The target was the rod shape-determining protein RodA from Neisseriaceae, possibly just one domain of it. The site comprised a strand and the helices and loops around it, and the binder was a nanobody (VHH).

Target sequence: MQFNDQTPLAPVAIDSYTAGEIIINQTAYTHNVQLGDNVALFAHASPHDLTLADFQAALHAGAQIILIGTGEKQQFLSPKLAAALSAHGAALECMTTAAACRTYALLASEGRRVWAWLWV

Starting nanobody: EVQLVESGGGLVQPGGSLRLSCAASGFTLRGLLYIHWVRRAPGKGEELVARILIGTDATYYADSVKGRFTISADISKNTAYLQMNSLRVEDTAVYYCARGRFGVSWYKGYEAADHWGQGTLVTVSS

Everything said here about structure and binding comes from computed predictions, not measurements. Residues are numbered sequentially along each chain, not by an antibody scheme.

At the start, the binder's Tyr34 and the backbone of Gly103 hydrogen-bonded to Glu93 on the target strand. CDR2 lay against the target helix bearing Ala99 and Arg102, while CDR3 reached target Phe76, Pro79 and Ala82. Each mutant was made from the best design so far, called the template, and compared with it.

## Mutant 1: Y34I

The CDR1 swap Y34I was predicted to impair binding. Tyr34 had both packed against target Glu93 and hydrogen-bonded to it, a bond that an isoleucine side chain cannot make. The mutant could not be placed reliably, so its contacts were unknown.

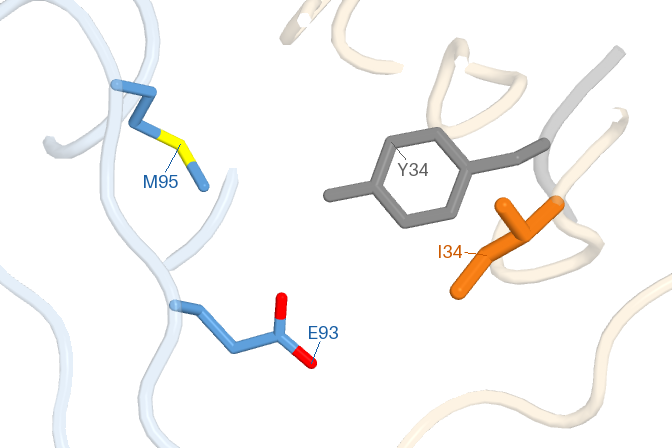
Y34I beside target Glu93 and Met95, with the old side chain gray, the new one orange and target residues blue. Dashes in these pictures mark polar contacts in a single prediction; some don't hold up in repeat predictions, and the text doesn't count them.

## Mutant 2: I54L, T56I and V104A

With I54L, T56I and V104A together, computed binding went up, and this mutant became the template. In CDR2, Thr56 had rested on target Arg102, Thr103 and Leu106. Ile56 exchanged Leu106 for Ala99 and added a backbone hydrogen bond to Arg102, while binder Trp106 gained contact with target Pro79. Position 54 had no consistent target contact and position 104 only grazed the strand, before and after. Ile56 was thus a plausible contributor, though no swap was tested alone.

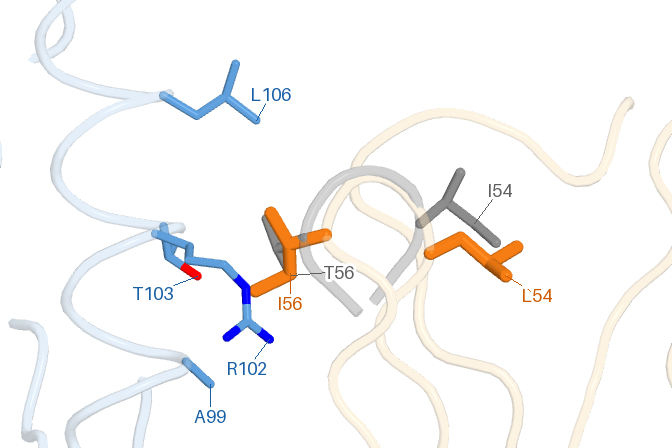
T56I and I54L with target Ala99, Arg102, Thr103 and Leu106.

## Mutant 3: Y34R

Y34R made a much poorer predicted binder. Arginine could in principle pair with target Glu93, the tyrosine's partner, but no dependable model of the complex emerged. A complementary charge apparently did not substitute for the ring and its hydroxyl.

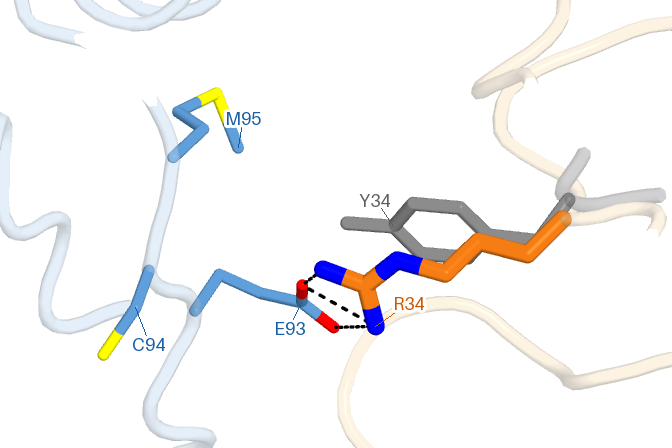
Y34R near target Glu93, Cys94 and Met95.

## Mutant 4: I56L

Predicted affinity was far lower with I56L. Leucine kept the backbone bond to target Arg102 but touched Leu106 in place of Ala99, and binder Trp106 left target Pro79. Since the two side chains are isomers, shape probably mattered: isoleucine branches next to the backbone, leucine one carbon further out.

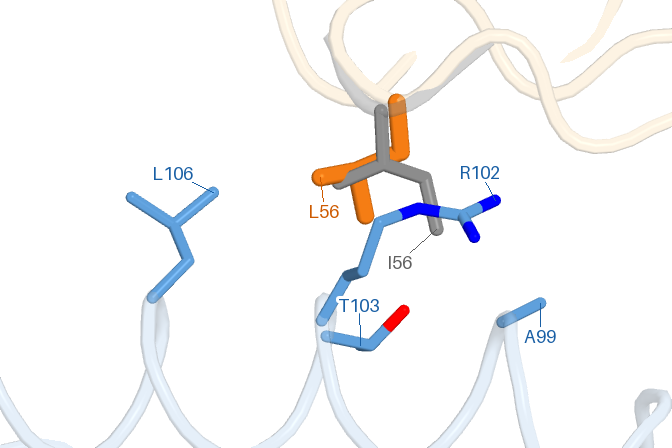
I56L with target Ala99, Arg102, Thr103 and Leu106.

## Mutant 5: F102I

The modelled interaction got stronger with F102I in CDR3, and the swap was carried forward. Phe102 had contacted target Ile65, Glu93, Thr103 and Leu107, whereas Ile102 kept only Glu93 and Leu107. Binder Arg51 traded a hydrogen bond to target Gln74 for packing against Phe76, and Ile56 lost target Thr103. The smaller side chain may have let the loop settle better, but the contacts alone did not explain the gain.

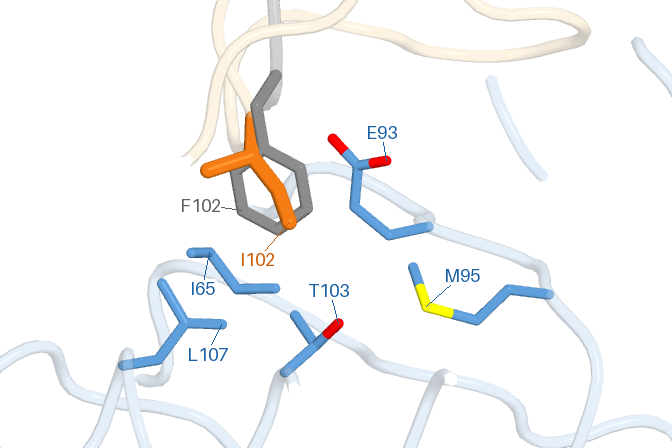
F102I among target Ile65, Glu93, Met95, Thr103 and Leu107.

## Mutant 6: Y107E

Computed binding went down with Y107E. Binder Tyr107 had lain against target Ser78 and Pro79, but glutamate only brushed the proline. Nearby, binder Ser105 lost its hydrogen bond to target Glu93, and Trp106 and Lys108 came off target Ala83 and Phe76, respectively. Aromatic rings pack well on proline, so the tyrosine may have steadied this stretch of CDR3.

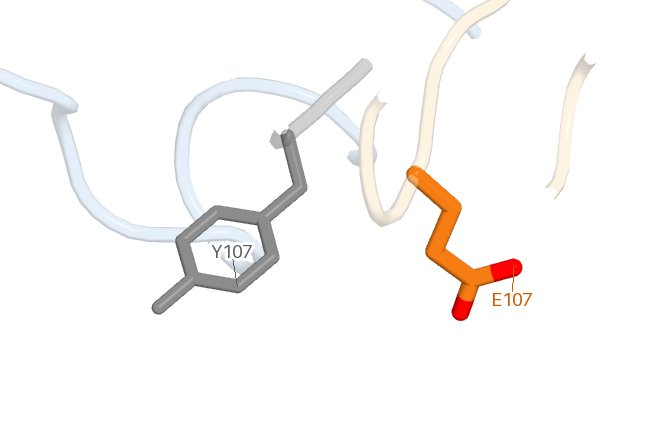
Y107E, with the old binder laid onto the new pose.

## Mutant 7: G103R

G103R was predicted to impair binding severely. Gly103 had bonded to target Glu93 through its backbone, and the mutant had no trustworthy placement. Such a close approach to the strand may leave little room for a side chain.

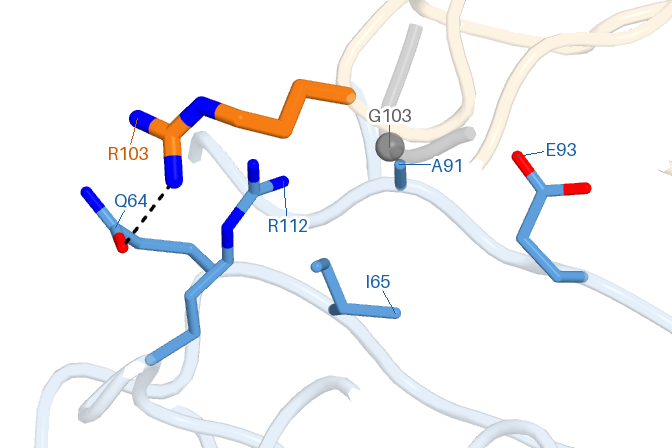
G103R with target Gln64, Ile65, Ala91, Glu93 and Arg112.

## Mutant 8: I56W, W106M and Y107W

Combining I56W, W106M and Y107W made the modelled interaction much weaker. Trp56 gave up target Ala99 and the backbone bond to Arg102, though it packed against Arg102 and Leu106 and hydrogen-bonded to Thr103. Binder residue 106 moved from target Ala82 and Ala83 to Ser86, while residue 107 left Ser78 and Pro79 for Ala82, Ala83 and Ser86. Lys108 lost target Phe76. CDR3 seemed to have slid along the helix, but no single swap could be blamed.

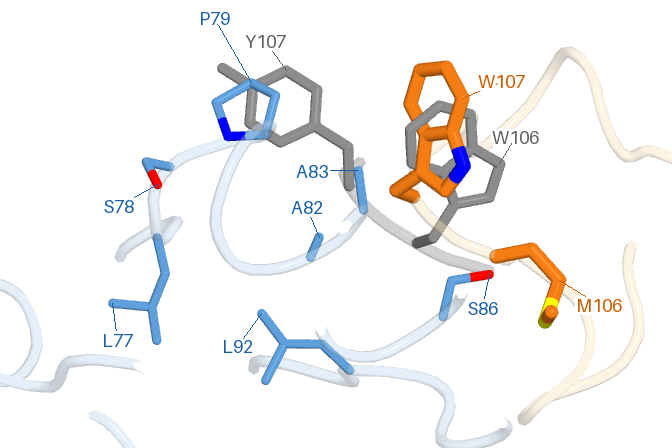
Y107W and W106M with target residues including Ser78, Pro79, Ala82, Ala83 and Ser86.

## Mutant 9: Y34K

With Y34K, predicted affinity was much lower. Lysine formed a salt bridge with target Glu93 in place of the tyrosine's hydrogen bond and packing. However, binder Arg51 lost target Phe76 and Cys94, and Ile102 lost target Leu107. Together with the isoleucine and arginine results, this suggested that the position needed tyrosine's shape as well as a polar group.

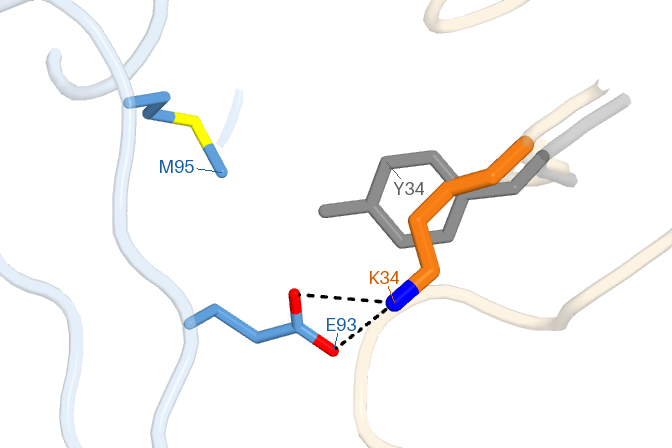
Y34K beside target Glu93 and Met95.

## Mutant 10: G103L

G103L sent computed binding sharply down. The complex was too uncertain to show whether the backbone bond to target Glu93 survived. Since leucine is neutral, charge alone was unlikely to explain this position's intolerance.

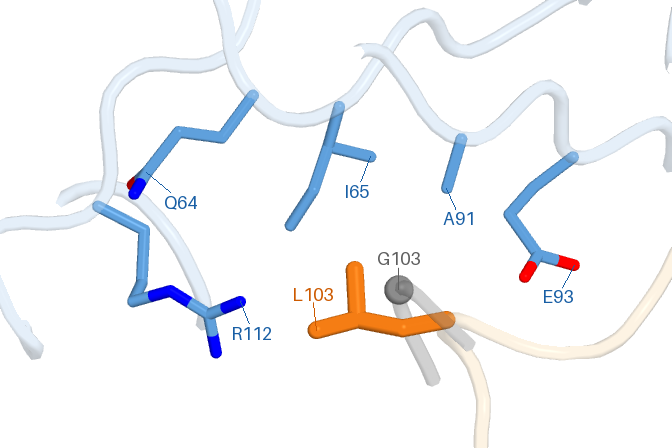
G103L near target Gln64, Ile65, Ala91, Glu93 and Arg112.

## Mutant 11: G103K

The G103K mutant was a far poorer predicted binder. Despite a charge complementary to target Glu93, it too could not be positioned with confidence. All three replacements pointed to a need for glycine's small size or backbone freedom.

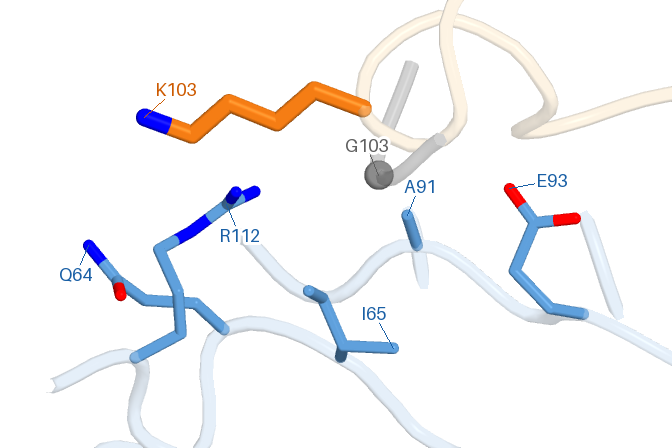
G103K among target Gln64, Ile65, Ala91, Glu93 and Arg112.

## Mutant 12: Y34F, R51E and S105V

Together, Y34F, R51E and S105V were predicted to impair binding greatly. They removed two hydroxyls that had bonded to target Glu93, and replaced the arginine that had met target Phe76 and the Cys94 backbone with an acid that Glu93 might repel. No reliable complex resulted, and the three effects could not be separated.

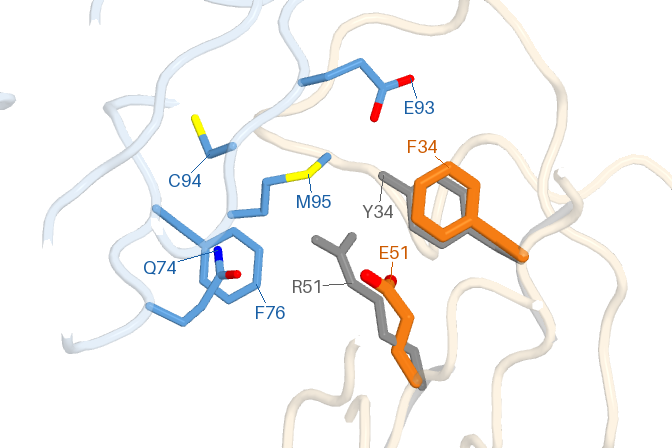
R51E and Y34F laid onto the earlier design's pose, with target Gln74, Phe76, Glu93, Cys94 and Met95.

## Mutant 13: I56Y

The modelled interaction got far weaker with I56Y. Ile56 had fitted against target Ala99 and Arg102, whereas the mutant's placement was uncertain. As with leucine, the result suggested a preference for a compact side chain branched near the backbone.

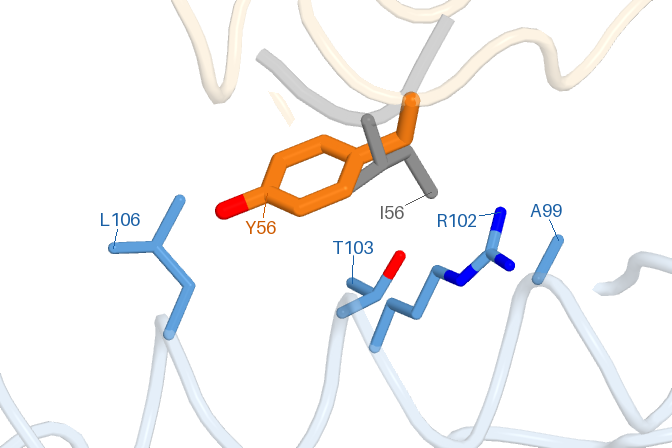
I56Y beside target Ala99, Arg102, Thr103 and Leu106.

## Mutant 14: R51L

R51L in CDR2 lowered predicted affinity. Leucine lost the hydrogen bond to the backbone of target Cys94 and scarcely reached Phe76. Binder Ser105, Trp106 and Lys108 also lost contacts with target Glu93, Ala83 and Phe76, respectively. Arginine's length and polar tip may therefore have helped seat CDR3 too.

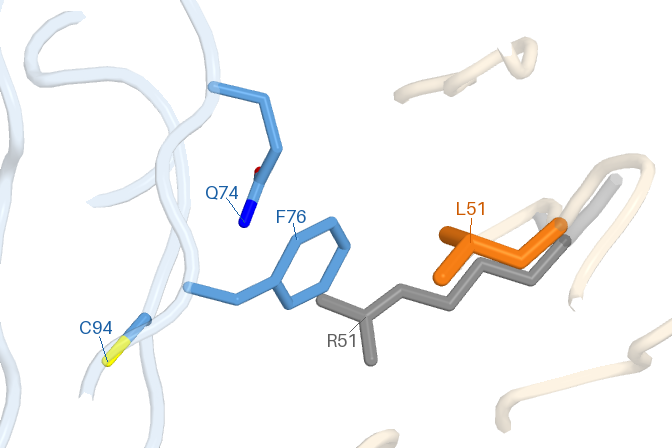
R51L near target Gln74, Phe76 and Cys94.

## Mutant 15: W106F

W106F gave a better predicted binder and was kept. Phe106 retained the tryptophan's contacts with target Ala82 and Ala83 and added Pro79, while binder Tyr107 gained target Leu77. The smaller ring probably fitted this nonpolar patch more closely.

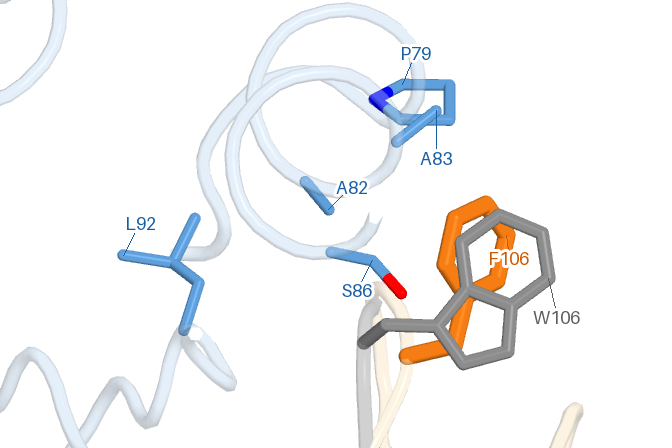
W106F with target Pro79, Ala82, Ala83, Ser86 and Leu92.

## What the predictions favored

Mutant 15 was the best design overall. It carried I54L, T56I, F102I, V104A and W106F, had a confidently modelled interface, and was a far better predicted binder than the starting nanobody.

Final nanobody: EVQLVESGGGLVQPGGSLRLSCAASGFTLRGLLYIHWVRRAPGKGEELVARILLGIDATYYADSVKGRFTISADISKNTAYLQMNSLRVEDTAVYYCARGRIGASFYKGYEAADHWGQGTLVTVSS

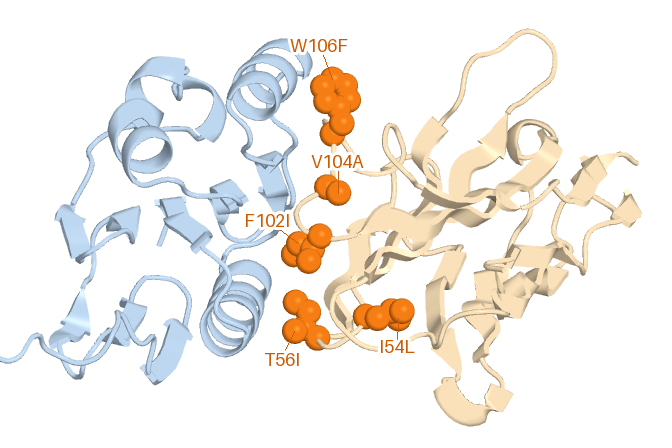
The whole final complex, with the target pale blue, the binder pale orange and side chains that differ from the start as orange spheres.

The predictions favored a polar center, with binder Tyr34, Ser105 and the Gly103 backbone hydrogen-bonded to target Glu93, and Arg51 to the backbone of target Cys94. On one flank they favored compact, branched side chains: Ile56 against target Ala99 and Arg102, and Ile102 against target Glu93 and Leu107. On the other they favored aromatic rings, with Phe106 and Tyr107 around target Pro79. Binder Leu32, Leu53, Tyr60 and Lys108 also packed against the target but were never varied.

The swaps to avoid, by these predictions, were isoleucine or a positive charge at binder position 34, leucine at 51, leucine or a large ring at 56, an acid at 107, and a bulky side chain in place of Gly103.